# Reading a nanobody interface on a DUF167 protein

The surface this nanobody covers is mostly β-strand, with an adjoining loop, and it mixes charged side chains with valines and aromatic rings. It belongs to a DUF167 domain-containing protein from Sulfurimonas sp. All structures and binding effects here come from computer prediction, not from experiment.

Target sequence: MKAKNLKHLFYEWQGDILVLNILGTPAAKRDVVGKVKGNQLKVSVKAQPVAGRATDYMVAFLAKEFGIKISDFEVVYGRESIHKQLRIKAPKKLPKEIKYE

Starting nanobody: QVQLVESGGGLVQAGGSLRLSCVVSGSTSSSFGVGWYRQAPGKQRELVAAIAGSGNPFYVDSVKGRFTISKDNAKKTVYLQMNSLKPEDTADYFCNLGDRYSFRKQVWGQGTQVTVSS

Predicted structure:
């Protein structure tokens, strides 16, 4: 298993849109973009996992981290799950594990 | 308006198979995905499988190798083929569409019951 393939498995670019696989940890002590686990990027948030509220909070947190608006996000699946896929339009900042095309 | 209607549940013995269908009606973006969730009595609803608009599947570890998600764009239908069923797969199964905006409320249908007897 190569590290390059693991990094490529958790995200892809579709033009200027970042498609990102997330493993969420709600009710965490801190809001943090964590490490890659398999084909998912771990993201922790303080928000409780109630009826999609943790997802709304996570999108707001990630909007700040990516330097964009919450309206630039789409939840492809997993709004009420720790396992999510997001489409992120034209992020201005990226975690170090993600490279621009 | 977008609606999702689940079907294909039933009673099956352990080791058996069922195919669930999720019919999507109304307008959808090709970027939207569909997730199959399940809810056992007294438990929270959990995602078990999903398919992105591109056709790329996702499975939770407990169903990998046993469940297959697929879609038929002409029929606007997403299928969940469930093989090697176990009693712990017993639940109400729901499909749900992704959304373009994180603040929109989720709408759930009535679901379809799967019961796996030992």
């Amino acid at each position: 298993m190569k590290a390059k393939n693991l990094k490529h498995l958790f995200y892809e670019w579709q033009g200027d849109i970042l498609v990102l696989n997330i493993l969420g940890t709600p009710a965490a002590k801190r809001d943090v973009v964590g490490k890659v686990k398999g084909n998912q990027l771990k993201v922790s948030v303080k928000a409780q996992p109630v009826a999609g509220r943790a997802t709304d909070y996570m999108v707001a947190f990630l909007a700040k981290e990516f330097g964009i608006k919450i309206s630039d996000f789409e939840v492809v699946y997993g709004r009420e799950s720790i396992h999510k896929q997001l489409r992120i339009k034209a992020p201005k900042k990226l975690p170090k594990e993600i490279k621009y095309e | 308006q977008v609606q999702l209607v689940e079907s294909g549940g039933g009673l099956v013995q352990a080791g058996g198979s069922l195919r669930l269908s999720c019919v999507v009606s109304g307008s959808t973006s090709s970027s939207f995905g569909v997730g199959w969730y399940r809810q056992a009595p007294g438990k929270q609803r959990e995602l078990v499988a999903a398919i992105a608009g591109s056709g790329n599947p996702f499975y939770v570890d407990s169903v990998k190798g046993r469940f297959t998600i697929s879609k038929d764009n002409a029929k606007k239908t997403v299928y969940l083929q469930m093989n090697s069923l176990k009693p712990e797969d017993t639940a109400d199964y729901f499909c749900n569409l992704g959304d373009r905006y994180s603040f929109r409320k989720q709408v759930w249908g009535q679901g379809t019951q799967v019961t796996v007897s030992s």

Residues are numbered sequentially along each chain, not by an antibody scheme. Each mutant changes one nanobody residue in the template, meaning the best design so far, and is compared with it.

## Tyr101Gly

What happens when a tyrosine in CDR3, the third binding loop, gives way to glycine? Computed binding goes up, and this mutant becomes the template. Tyr101 only grazes the target's Ile70, Ser71, Phe73 and Arg79, whereas Gly101 hydrogen-bonds through its backbone to target Glu74. The ring probably contributes little, and glycine's flexibility may let the loop settle better.

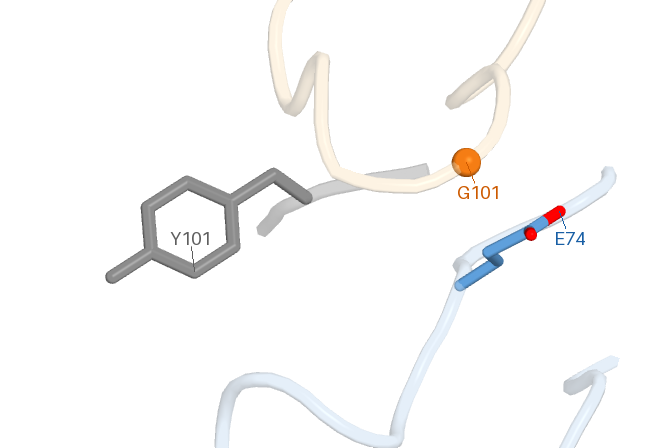
Tyr101Gly beside target Glu74, with the old binder laid onto the new pose, the old side chain gray, the new residue orange and the target blue. The close-ups each come from a single predicted structure, whose polar contacts are dashed; the description keeps to bonds found in a majority of the models.

## Gln106Asp

How does an acid fare further along CDR3? Computed binding drops sharply. Gln106 rests against the target's Arg79 and Glu80 and hydrogen-bonds to the latter. Asp106 loses those contacts and puts a negative charge near Glu80, so repulsion is a likely cause.

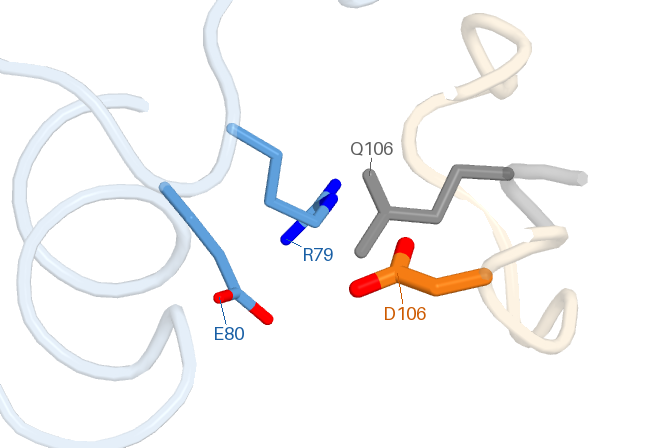
Gln106Asp with target Arg79 and Glu80.

## Ala50Ser

Does one added hydroxyl matter in CDR2? It sends computed binding far down. Ala50 lies against target Tyr77, but with serine the complex has no reliable predicted arrangement. A methyl group plausibly suits that ring better than a polar group that must shed water.

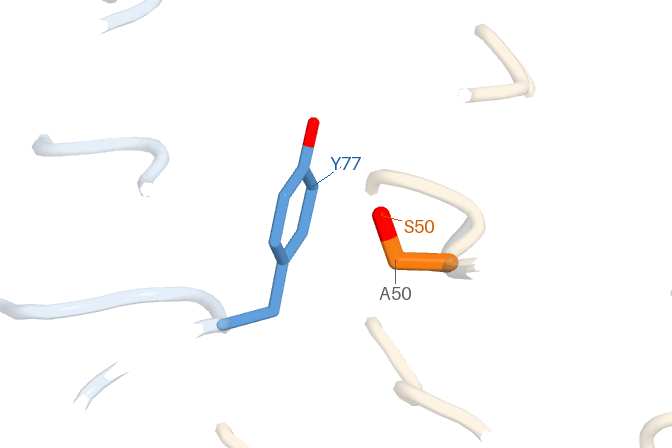
Ala50Ser laid onto the earlier design's pose, with target Tyr77.

## Phe58Glu

What comes of trading a CDR2 ring for a carboxylate? Computed binding falls steeply. Phe58 nestles against the target's Tyr77 and His83, while the glutamate mutant cannot be placed with confidence. Losing a broad nonpolar face in an aromatic cluster is the likely problem.

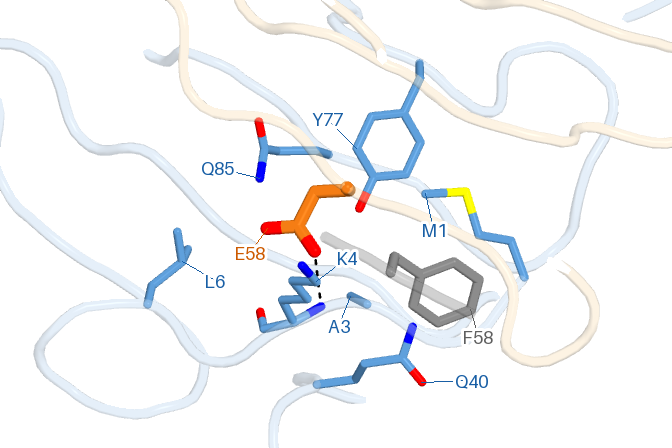
Phe58Glu with nearby target residues, including Lys4, Gln40, Tyr77 and Gln85.

## Arg104Gly

What if a CDR3 arginine loses its side chain? Computed binding goes up, and the template now carries both Tyr101Gly and Arg104Gly. Arg104 hydrogen-bonds to the backbone of target Ile70, but also sits near the like-charged target Arg79. Gly104 makes no lasting contact, while nanobody Ser31 recovers two from the starting design: a hydrogen bond to target Glu74 and packing against target Arg87. Relief from repulsion may outweigh the lost bond.

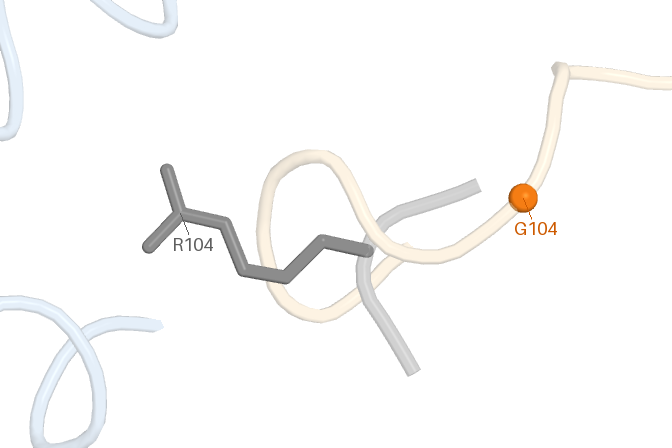
Arg104Gly, with the old binder laid onto the new pose and no target residue close enough to draw.

## Gly33Glu

How does CDR1 take to glutamate in place of glycine? Computed binding goes down by a wide margin. Gly33 forms a backbone-to-backbone hydrogen bond with target Val76. Glu33 instead leans on Val76 and makes a salt bridge with target Arg87. Other contacts appear, but the nanobody's Ser31 and Phe32 leave target Glu74, and Ser31 also leaves Arg87. The side chain seems to displace CDR1, at a cost the salt bridge cannot repay.

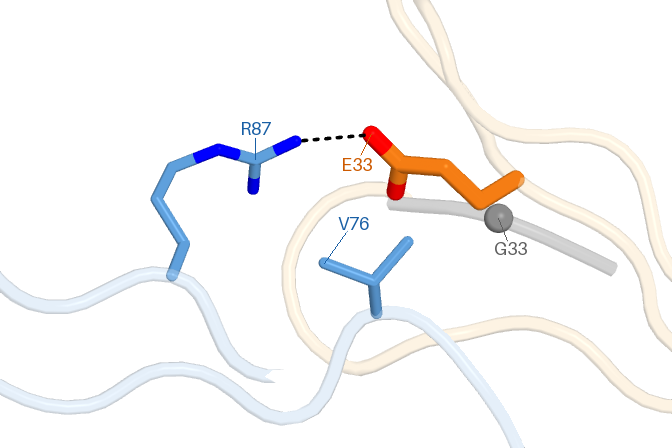
Gly33Glu with target Val76 and Arg87.

## Ala52Thr

What does a branched side chain do at this CDR2 position? The result is a large fall in computed binding. Alanine and threonine both just brush the target's Val76, Tyr77 and Gln85, and nanobody Tyr37 even gains a hydrogen bond to the backbone of target Gly78. The contacts do not explain the fall.

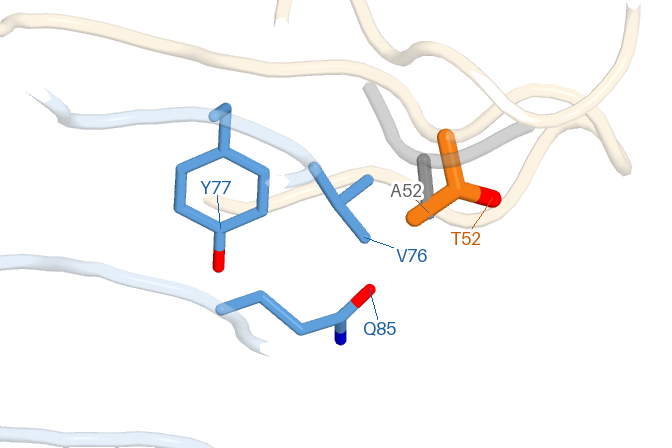
Ala52Thr with target Val76, Tyr77 and Gln85.

## Ser102Lys

How does a long, positive side chain fare in mid-CDR3? Computed binding goes down. Ser102 hardly reaches target Asp56, whereas Lys102 lies against target Ser71. Nanobody Asp99 trades its packing on target Arg79 for added contacts with Glu74 and Val75, and the nanobody's Ser31 and Phe32 let go of Glu74. The shift appears to cost more than it brings.

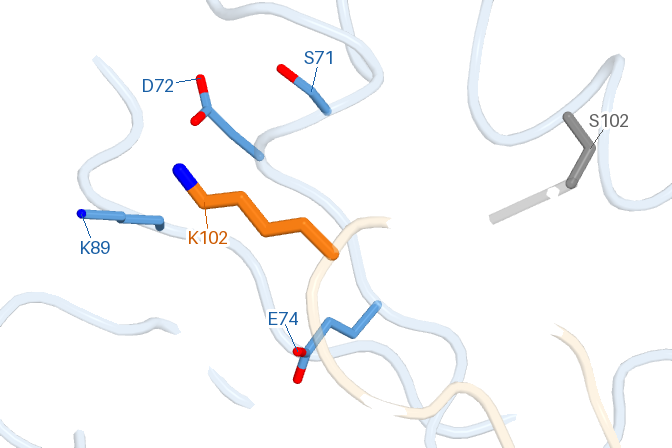
Ser102Lys, with the old binder laid onto the new pose, beside target Ser71, Asp72, Glu74 and Lys89.

## Gly98Ser

What follows from a small side chain near the start of CDR3? Computed binding goes far down. Either residue only skims the target's Val75 and Val76. Nanobody Phe103 gains packing on target Val59, and Gln106 a hydrogen bond to target Glu80, but CDR1 loses its contacts with the target's Glu74 and Arg87. Glycine may permit a loop shape that serine disturbs.

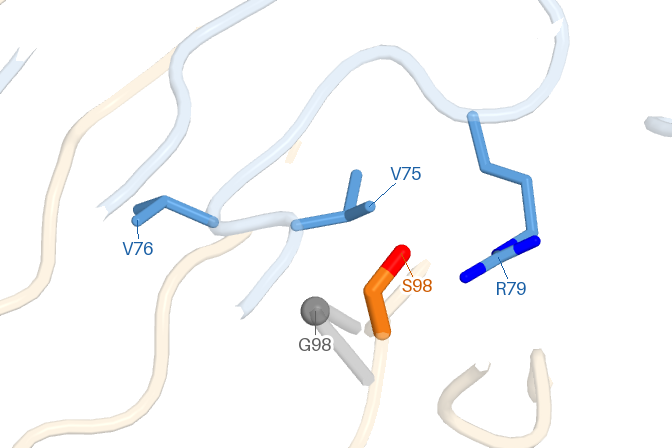
Gly98Ser with target Val75, Val76 and Arg79.

## Phe58Tyr

And if the CDR2 ring stays but gains a hydroxyl? Computed binding drops heavily. Tyr58 keeps phenylalanine's packing on the target's Tyr77 and His83 and adds a hydrogen bond to His83, so the contacts leave the loss unexplained. Together with Phe58Glu, it suggests that polar groups are unwelcome here.

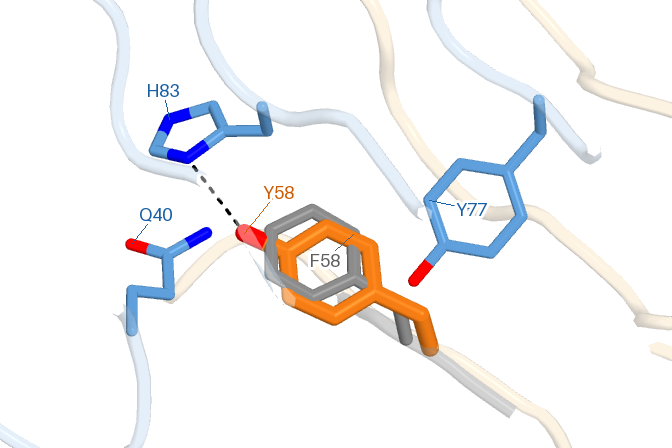
Phe58Tyr with target Gln40, Tyr77 and His83.

## Gly33Lys

How does a positive charge do at position 33 of CDR1? Down goes computed binding, and by a lot. No dependable pose emerges to replace the one in which Gly33 bonds to the backbone of target Val76. Since both charges fare badly, bulk is a likelier cause than the sign of the charge.

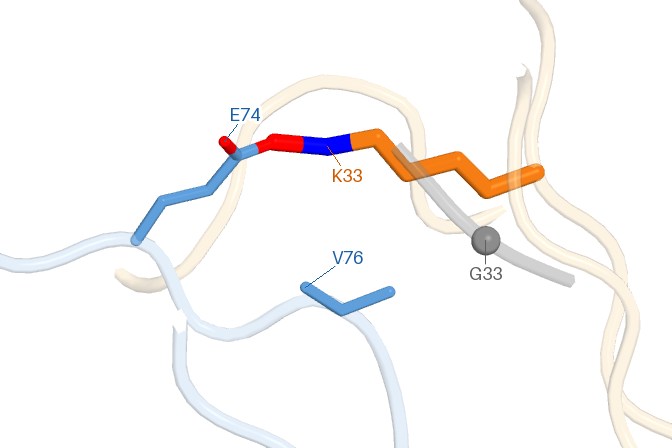
Gly33Lys with target Glu74 and Val76.

## Asp99Trp

What happens when a CDR3 acid becomes a large aromatic? Computed binding falls a long way. Asp99 makes a backbone-to-backbone hydrogen bond with target Val75, and both packs against target Arg79 and forms a salt bridge with it. Trp99 keeps the backbone bond and packing but not the salt bridge, and nanobody Tyr37 loses touch with target Glu80. Packing apparently cannot substitute for the charge pair.

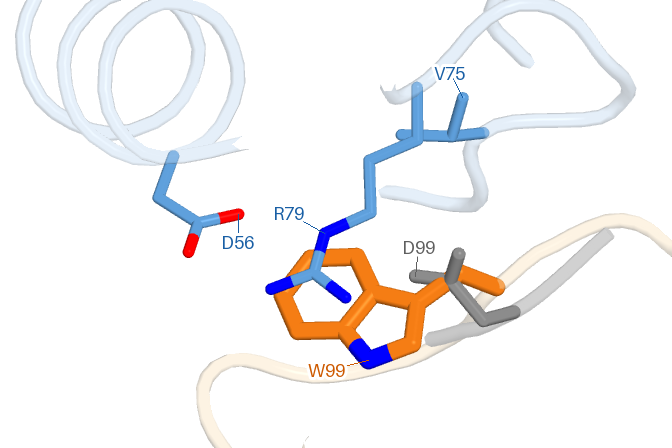
Asp99Trp with target Asp56, Val75 and Arg79.

## Gly33Ser

Does a small polar residue behave differently at position 33? Computed binding goes down, though less than with glutamate or lysine. Ser33 touches target Val76 but loses glycine's backbone bond to it, and CDR1 again releases the target's Glu74 and Arg87. Nanobody Asp99 gains contacts with target Val75, while Arg100 comes near the like-charged Arg87 of the target. Even serine seems too large.

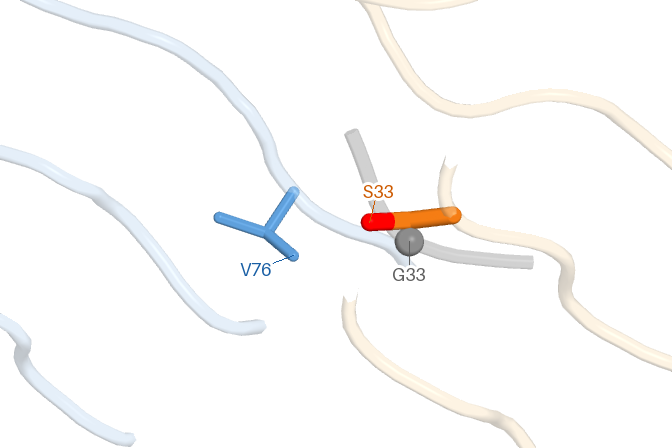
Gly33Ser with target Val76.

## Gly33Gln

What about a long but uncharged side chain there? Computed binding declines steeply. Glycine's backbone pairing with target Val76 gives way to an uncertain placement of the whole nanobody. As glutamine is neutral, this again points to crowding.

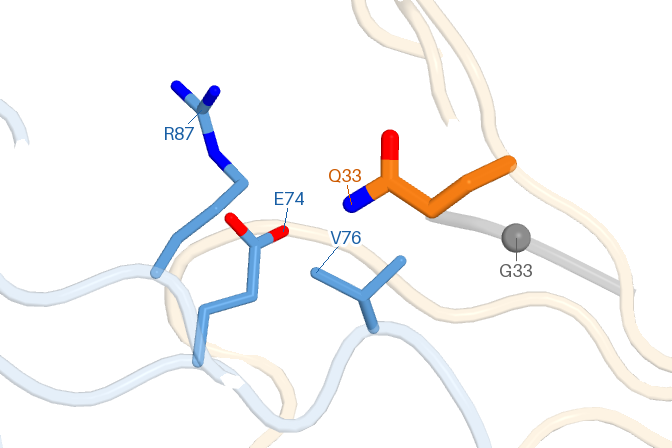
Gly33Gln with target Glu74, Val76 and Arg87.

## Ala50Trp

What does a much larger hydrophobic residue do at position 50 of CDR2? It takes computed binding far down. Alanine fits against target Tyr77, but tryptophan yields no trustworthy pose. Read alongside Ala50Ser, this suggests a spot that needs something both small and nonpolar.

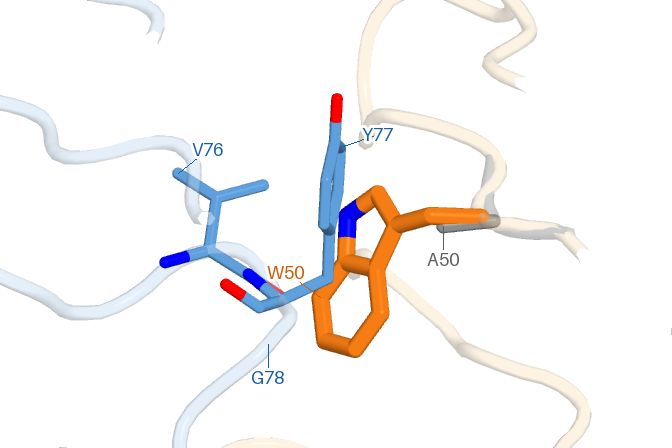
Ala50Trp laid onto the earlier design's pose, with target Val76, Tyr77 and Gly78.

## Asp99Arg

What if the charge at position 99 of CDR3 is reversed? Computed binding plunges. Arg99 retains the backbone bond to target Val75 and the packing on target Arg79, but the salt bridge becomes a meeting of like charges. Nanobody Tyr37 also leaves target Glu80. A new backbone bond between nanobody Gly101 and target Phe73 evidently does not compensate.

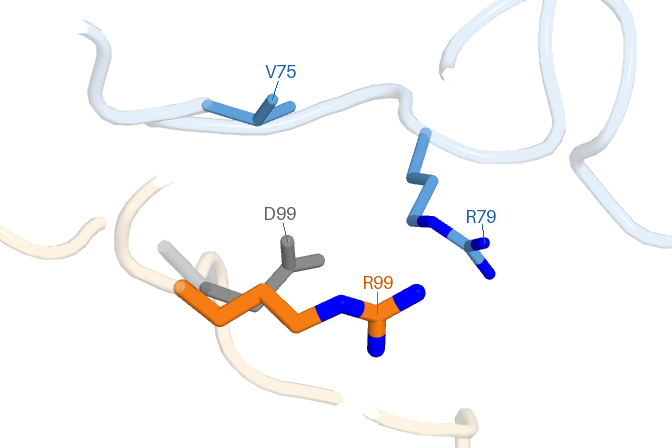
Asp99Arg with target Val75 and Arg79.

## Asp99Ser

How does a small, neutral residue fare at the same position? Computed binding is much lower. Ser99 keeps the backbone bond to target Val75 and hydrogen-bonds to target Arg79 in place of the salt bridge. Nanobody Tyr37 swaps target Glu80 for the Gly78 backbone, and Ser31 loses its bond to target Glu74. All three replacements for Asp99 remove the negative charge, which is probably what matters.

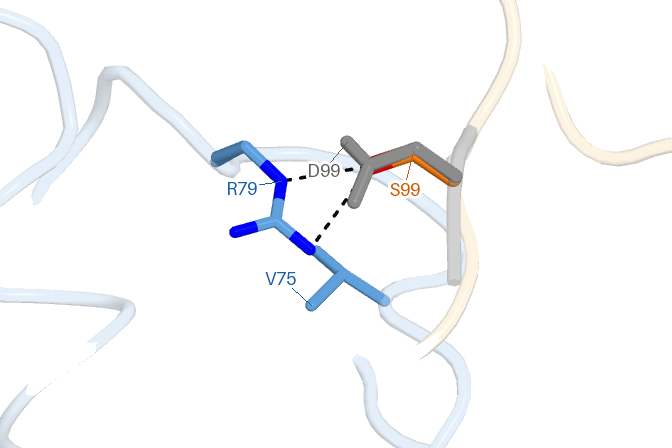
Asp99Ser with target Val75 and Arg79.

## Gly33Phe

What does an aromatic ring bring to position 33? Computed binding goes down sharply. Where Gly33 pairs with the backbone of target Val76, phenylalanine leaves the complex without a convincing pose. Hydrophobic bulk appears to fit no better than polar bulk.

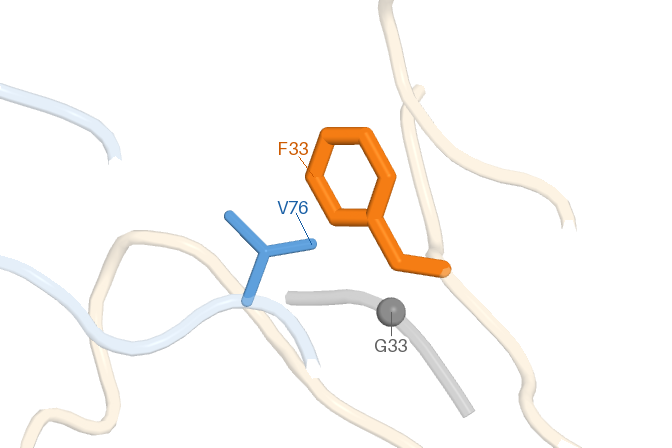
Gly33Phe with target Val76.

## What this target wants from a binder

The best design carries Tyr101Gly and Arg104Gly. Its computed binding is far above that of the starting nanobody, and its interface is predicted with confidence.

Final nanobody: QVQLVESGGGLVQAGGSLRLSCVVSGSTSSSFGVGWYRQAPGKQRELVAAIAGSGNPFYVDSVKGRFTISKDNAKKTVYLQMNSLKPEDTADYFCNLGDRGSFGKQVWGQGTQVTVSS

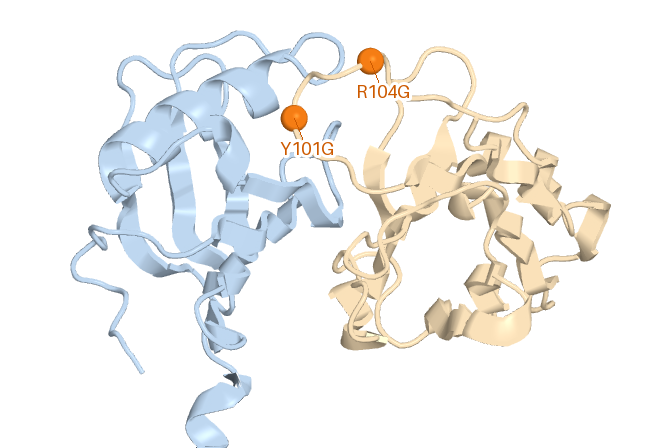
The whole final complex, with the target pale blue, the binder pale orange and the changed positions, Tyr101Gly and Arg104Gly, as orange spheres.

The predictions favor a close backbone fit along the target's strand, with nanobody Gly33 bonded to Val76 and Asp99 to Val75. Position 33 does best with no side chain. Beside it, the nanobody's Ser31 and Phe32 hold target Glu74, contacts that several weaker-scoring mutants give up.

Around the target's Arg79 and Glu80, the predictions favor aspartate at nanobody position 99 for the salt bridge, and neutral glutamine over aspartate at 106. Glycine is preferred to tyrosine at 101, where the backbone now bonds to Arg79, and to arginine at 104. Framework Tyr37 and Trp108 rest on target Glu80 and Leu47 on target Ser81, though none is tested by mutation.

Against target Tyr77, the favored nanobody residues are nonpolar and closely sized: alanine at 50 and phenylalanine at 58. The predictions argue against polar groups at those two sites, larger residues at 33, 50, 52, 98 or 102, and like charges near the target's Arg79 or Glu80. An extra hydrogen bond or salt bridge is not in itself a sign of better predicted binding.